# Reshaping a nanobody against a bacterial HEPN domain-containing protein

Our target is a HEPN domain-containing protein from bacteria.

Target sequence: MFIDMEPERSMSSLKAAELCLSHGLLDSAVSRAYYALFQAAICALESRGLRRREWTHKGVHSDFVQHFVRRRKVVPASFAGALPSVMQLRHIADYQQPGVSQRQAERAVHRAHEFVTLLQREVFNGPQTNNG

Starting nanobody, numbered sequentially along the chain: QVQLQESGGGLVQAGGSLRLSCAASGYTSGISFYGWYRQAPGKEREFVAAIYLLDVTKYADSVKGRFTISRDNAKNTVYLQMNSLKPEDTAVYYCAALDVGPGDRTYWGQGTQVTVSS

Here is the predicted structure of the unmutated complex.
Amino acid sequence: MFIDMEPERSMSSLKAAELCLSHGLLDSAVSRAYYALFQAAICALESRGLRRREWTHKGVHSDFVQHFVRRRKVVPASFAGALPSVMQLRHIADYQQPGVSQRQAERAVHRAHEFVTLLQREVFNGPQTNNG
Amino acid sequence: QVQLQESGGGLVQAGGSLRLSCAASGYTSGISFYGWYRQAPGKEREFVAAIYLLDVTKYADSVKGRFTISRDNAKNTVYLQMNSLKPEDTAVYYCAALDVGPGDRTYWGQGTQVTVSS
């Protein structure tokens, strides 16, 4: 039996991202923002019965877009790039000098907040609807 | 376009309390945090407190433990509860909001006077 991702993990990561941002820890803020997105995407997939023994970054990105953006159309197409775009910023934060700018970190954290909030509204806590 | 309106300032004796309010209106979807700043006569504007979208807070050392920032999302309002007020807290208090859009955009209110008498 697989252990599902707890919904609270993505909110915890997002709060950590805001903490990092508030202290000027820009690279860390982007890293935590990405994991908020990643964990929320996993939680959404698992809520629809899509489970894997081990999630890869590429697998999560692909499965999420295919299932929630393309097939079910629950998530607006404008979010199809959210995971890979913030992952690219995380790569800059981890491996490049200089790392991310203040503005890049602010935008990444805000984007993660939008994504997690959207999933909470439309996937986890949304109005009662029949999923056909 | 974000408009900020402060209220709740006034005259209070040292040791007393005040609660400032900042009502936000307009297009607020891009705001990454709200803050309170203050400016005493002859001094530069200084940071007091900030609150982020998930209620992460930050305080200046001079007010930590005495001031509390909070928000009510339903009313689009940010609050600053100021306890144990000191004469050195006398200043004009400004509400600020940081927009993550293109350019550096900080929106400011017009300010509210807080005067703490001994």

Every structure and every verdict on binding that follows is a computed prediction, and none comes from an experiment.

## D104F

We begin in CDR3 of the nanobody with D104F, and predicted affinity drops sharply. The original aspartate rests against target R103 and forms a salt bridge with it. With phenylalanine there, the nanobody cannot be placed on the target with confidence, so we have no new contacts to inspect. One plausible reading is that the starting design depends on that charge pair. It remains the current lead.

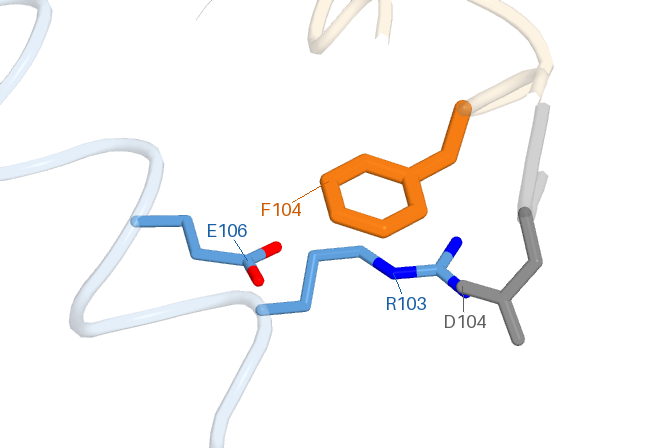
D104F near target R103 and E106, with the mutant overlaid on the earlier pose, the old side chain in gray, the new one in orange and target residues in blue. These views use one predicted model apiece and draw its polar contacts as dashes; the text follows the consensus of the predictions, so the two can differ.

## F33R

Now we move to CDR1, where F33R is predicted to strengthen binding. The phenylalanine has no consistent contact with the target, whereas arginine forms a salt bridge with target E106. Its long, positively charged side chain seems well suited to reaching that carboxylate, which turns an idle position into a useful one. We carry R33 forward in the current lead.

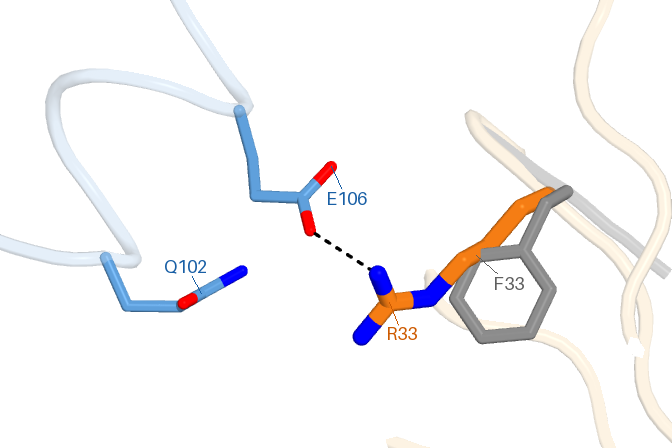
F33R, shown with target Q102 and E106.

## S32G and V56M

This mutant pairs S32G in CDR1 with V56M in CDR2, and it is predicted to bind more weakly. In the current lead, S32 hydrogen bonds to target E106 and lies against H110. Glycine has no hydroxyl for that bond and only grazes H110.

At position 56, valine contacts target K15, E18 and L19, while methionine keeps E18 and L19 but loses K15. The nanobody's V100 also loses its contact with target R107. Either replacement could be responsible, and we keep neither.

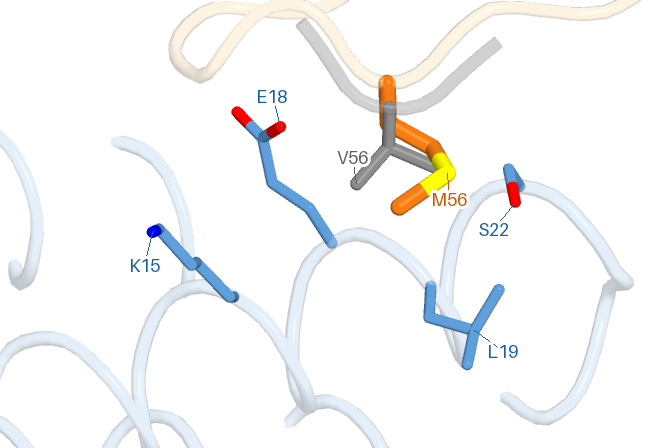
V56M, shown with target K15, E18, L19 and S22.

## G30Y and V56S

With G30Y in CDR1 and V56S in CDR2, predicted affinity increases. The glycine only brushes target H110, and the tyrosine does little more, lightly touching H110 and E114.

There is more to see at position 56. Valine leans on target K15, E18 and L19, but serine hydrogen bonds to K15 and E18, with a backbone hydrogen bond to E18 as well. Nearby, the nanobody's L54 gains a backbone hydrogen bond to target K15 and its D55 gains one to E18, although its K58 loses a bond to the backbone of target S22.

A small polar residue makes chemical sense beside these charged side chains. Still, the replacements arrive together, so we cannot give serine the credit. Both enter the current lead.

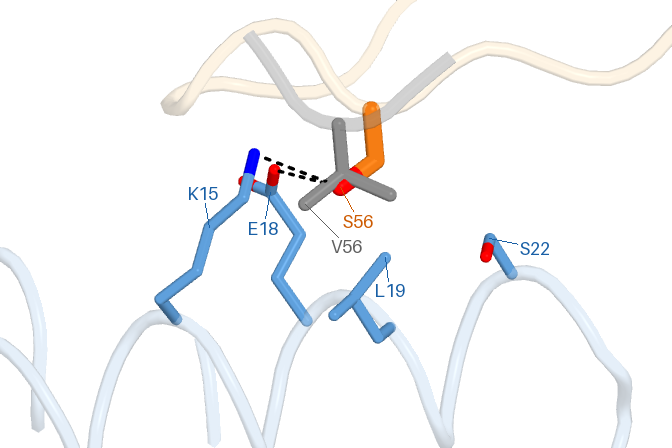
V56S, shown with target K15, E18, L19 and S22.

## L53Y

Staying in CDR2, we come to L53Y, which is predicted to weaken binding severely. Leucine sits against target H113 while its backbone hydrogen bonds to target E18. The tyrosine mutant yields no reliable bound structure. Perhaps the larger, stiffer ring is awkward to accommodate here, though we cannot see that directly. Leucine stays.

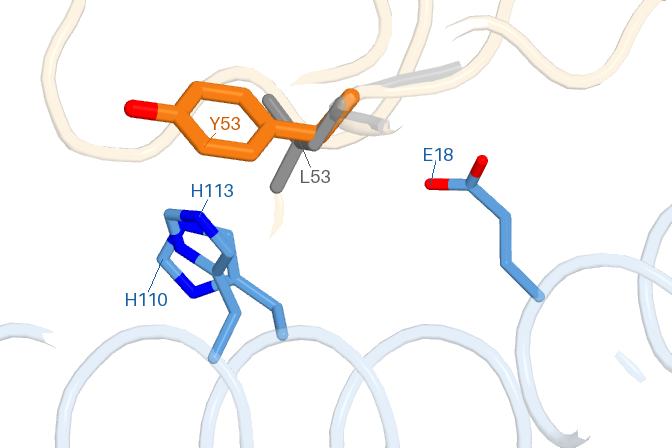
L53Y, shown with target E18, H110 and H113.

## D104L

Back in CDR3, D104L gives a lower predicted affinity. In the current lead, the aspartate forms salt bridges with both R103 and R107 of the target. Leucine still touches R103 but cannot pair with either charge. The nanobody's S32 also loses its hydrogen bond to target E106 and its contact with H110. Leucine apparently offers too little in exchange for the charge, so we leave it behind.

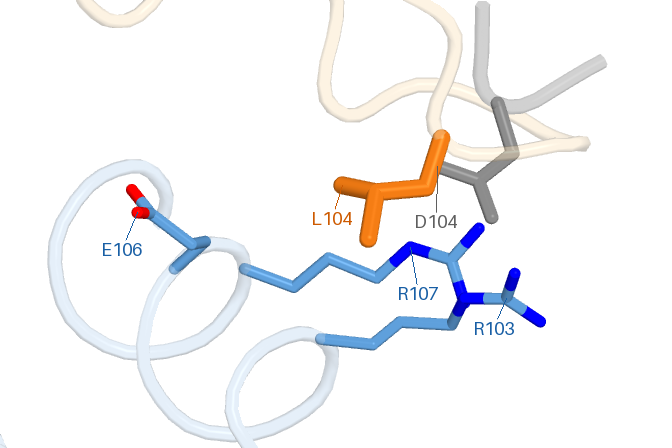
D104L, shown with target R103, E106 and R107.

## D104F on the current lead

Here is D104F again, and this time predicted binding is improved. The salt bridges to target R103 and R107 go, as does the hydrogen bond from the nanobody's S32 to target E106. In return, phenylalanine lies against target R103, E106 and R107. A flat aromatic ring can cover the long side chains of arginine and glutamate, which may explain why it does better than leucine.

Notice that the same replacement was very damaging in the starting design. The nanobody has since acquired R33, Y30 and S56, and these may steady the pose enough to make the aspartate dispensable. We cannot say which of them matters. F104 joins the current lead.

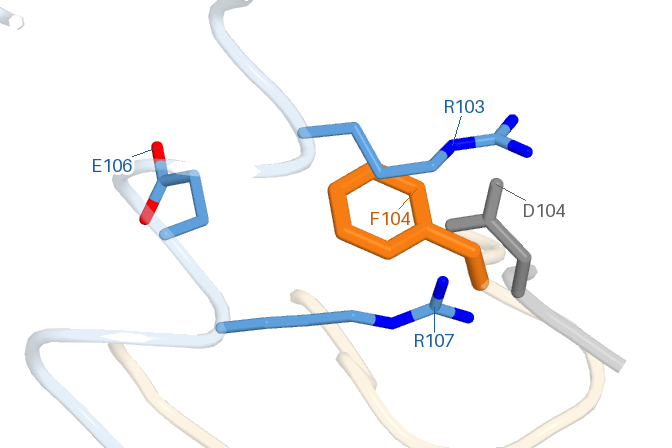
D104F, shown with target R103, E106 and R107.

## Y30S and R33P

Next we make Y30S and R33P together in CDR1, and predicted binding is greatly reduced. Y30 only skims target H110, while R33 supplies the salt bridge to target E106. No trustworthy pose emerges for the mutant. Proline cannot form that bridge and also restricts the backbone, which makes it the natural suspect, but the serine may contribute too. Both are dropped.

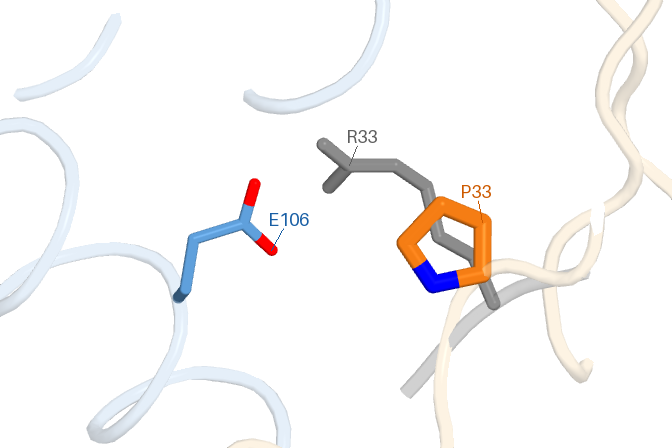
R33P near target E106, with the mutant overlaid on the earlier pose.

## L54A

Trimming a CDR2 side chain with L54A causes a large decrease in predicted affinity. Look at what the leucine does: it nestles among target L14, K15, E18 and H113, and its backbone hydrogen bonds to K15 and E18. The alanine mutant has no dependable placement on the target. Alanine could in principle make the same backbone bonds, so the likely loss is the hydrophobic bulk that seats the loop against the helices. We retain L54.

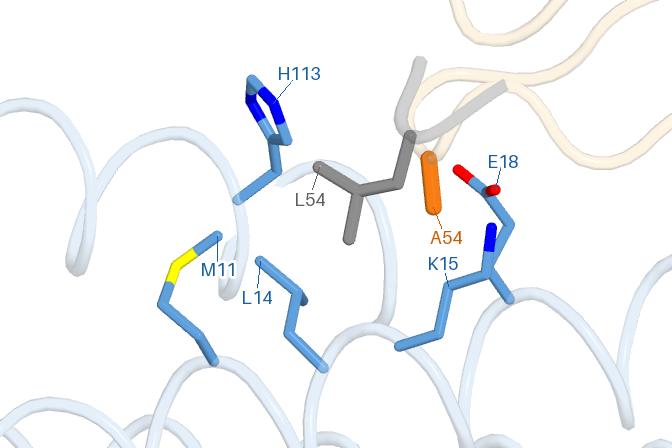
L54A near target M11, L14, K15, E18 and H113, with the mutant overlaid on the earlier pose.

## F104Q

Returning to CDR3, we find that F104Q is predicted to weaken binding. Glutamine touches target R103 and hydrogen bonds to it, but gives up the ring's contacts with E106 and R107. Like leucine, it engages only R103, which suggests that broad coverage of this patch is worth more to the current lead than the new hydrogen bond. Phenylalanine stays.

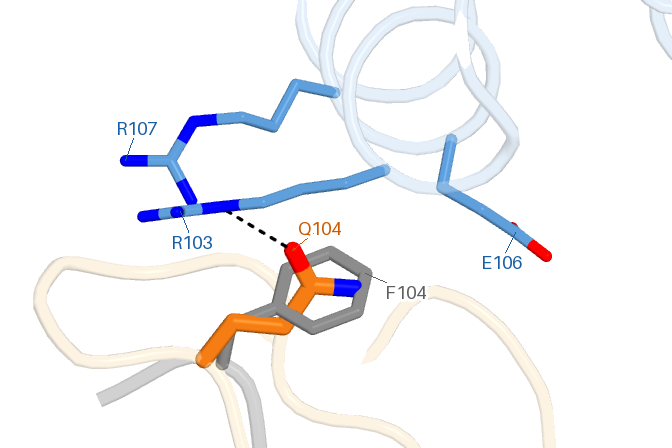
F104Q, shown with target R103, E106 and R107.

## Y52F

For Y52F in CDR2, predicted binding is essentially unchanged. Tyrosine rests on target E18, L21 and S22, and phenylalanine rests on the same residues. We can infer that the ring provides the contact and the hydroxyl adds little. With nothing gained, the current lead keeps its tyrosine.

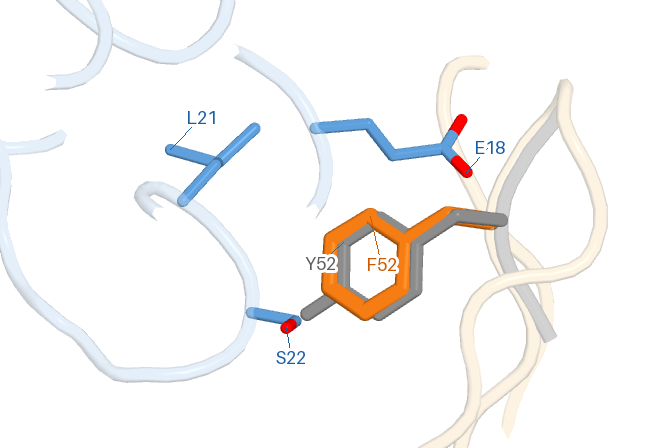
Y52F, shown with target E18, L21 and S22.

## Y52R and V100W

Combine Y52R in CDR2 with V100W in CDR3, and the nanobody is predicted to bind far more weakly. We are replacing the ring that covers target E18, L21 and S22. We are also replacing a valine that fits against target E106 and H110 and makes a backbone hydrogen bond to R107.

The mutant's bound arrangement is too uncertain to interpret. Arginine may be a poor substitute for the ring, tryptophan may be too big for the valine's space, or both may be true. Neither is carried forward.

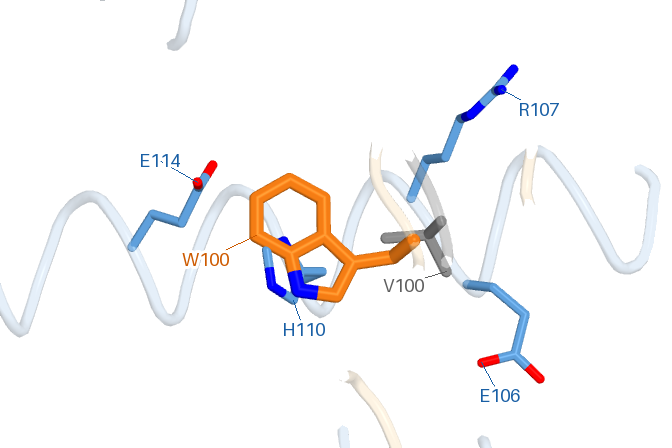
V100W near target E106, R107, H110 and E114, with the mutant overlaid on the earlier pose.

## Y30T and L53Y

This mutant carries Y30T in CDR1 and L53Y in CDR2, and predicted affinity is lower. Threonine, like the tyrosine before it, makes only glancing contact with target H110. Y53 keeps the leucine's backbone hydrogen bond to target E18 and its contact with H113, and even adds a hydrogen bond to H113.

So these contacts do not explain the decline. Tyrosine can evidently be modelled at position 53 in this setting, yet neither mutant containing it is favored. The current lead stands.

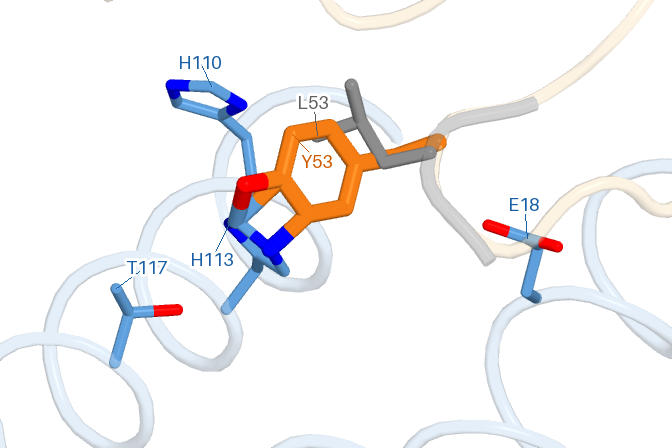
L53Y, shown with target E18, H110, H113 and T117.

## L53K

At the same CDR2 position, L53K gives a much lower predicted affinity. Leucine's contact with target H113 and its backbone bond to E18 give way to a complex that cannot be modelled with confidence. You might expect lysine to welcome a nearby glutamate, but leucine's bond to E18 comes from the backbone, and its side chain need not face that charge. Taken with the tyrosine mutants, this suggests a preference for a moderately sized nonpolar side chain. We keep L53.

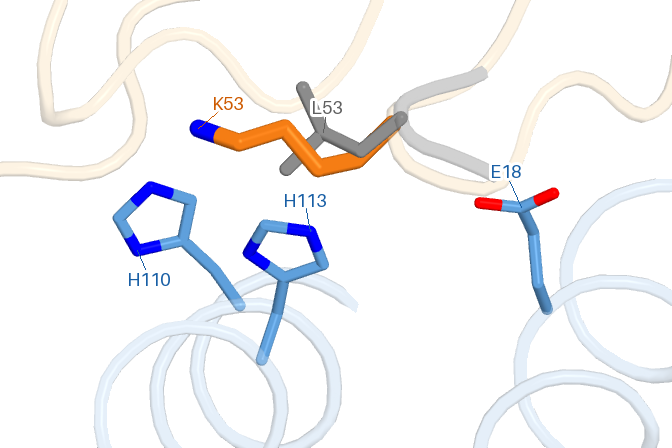
L53K near target E18, H110 and H113, with the mutant overlaid on the earlier pose.

## D55K

Reversing a charge in CDR2 with D55K is predicted to weaken binding greatly. In the current lead, the aspartate is only in slight contact with target K15 and E18. Lysine makes no lasting contact at all, and the neighboring L54 loses its backbone hydrogen bond to target K15.

That is a large effect for such a peripheral residue, and the contacts explain it only partly. The aspartate may help shape the loop, or a positive charge may be unwelcome near target K15. D55 remains.

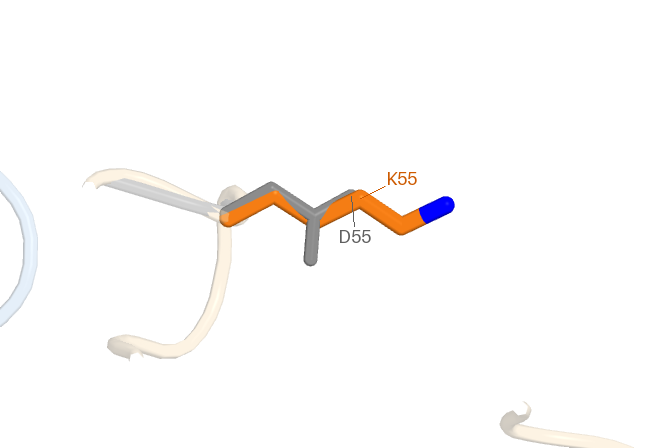
D55K, with the previous nanobody overlaid on the new pose and no target residue near enough to draw.

## Y30F

In CDR1, Y30F leaves predicted affinity about where it was. Both rings just brush target H110, so the hydroxyl appears to matter little. This does not tell us whether a ring is needed, because the smaller residues here were only ever compared alongside other replacements. We stay with Y30.

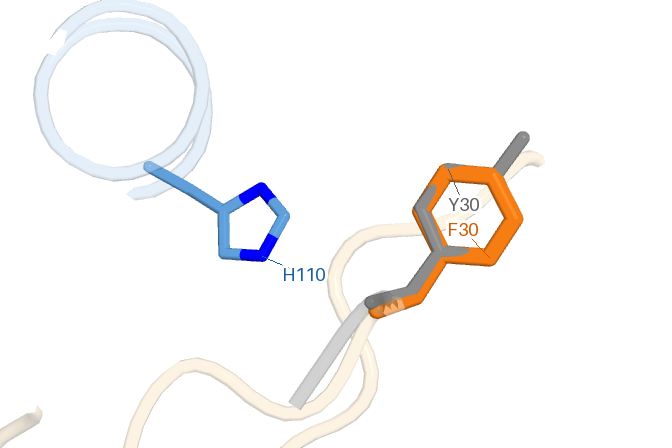
Y30F, shown with target H110.

## What this target wants from a binder

Our best design carries G30Y, F33R, V56S and D104F. It is predicted to bind far more tightly than the starting nanobody, although confidence in its modelled interface is only moderate.

Final sequence: QVQLQESGGGLVQAGGSLRLSCAASGYTSYISRYGWYRQAPGKEREFVAAIYLLDSTKYADSVKGRFTISRDNAKNTVYLQMNSLKPEDTAVYYCAALDVGPGFRTYWGQGTQVTVSS

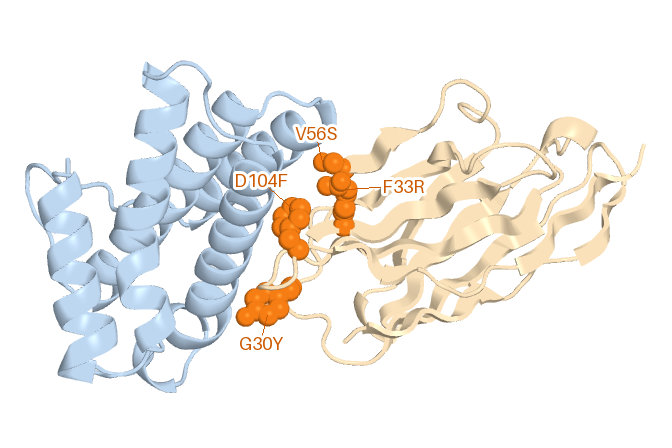
The whole final complex, with the target in pale blue, the nanobody in pale orange and the side chains that differ from the start as orange spheres.

The predictions favor a binder that holds two neighboring helical patches. Around target L14 to S22, together with H113, CDR2 carries the interface. It does best with an aromatic ring at 52, leucines at 53 and 54, and aspartate at 55, in a loop whose backbone hydrogen bonds to target K15 and E18. Serine at 56 adds to that polar network, though its benefit is seen only together with Y30.

Around target R103 to H110, the predictions favor arginine at nanobody position 33 to pair with target E106. They also favor phenylalanine at 104 to cover target R103, E106 and R107, but only in the design that already has R33, Y30 and S56. The nanobody's S29, S32, L98, V100 and G101 fill out this side of the interface.

The replacements to avoid, by these predictions, are alanine at 54, lysine or tyrosine at 53, lysine at 55, and leucine or glutamine at 104. Glycine at 32, proline at 33, arginine at 52, methionine at 56 and tryptophan at 100 deserve caution, but each appears only in a double mutant. And as position 104 shows us, a replacement disfavored in one design can be worth revisiting once the rest of the interface has changed.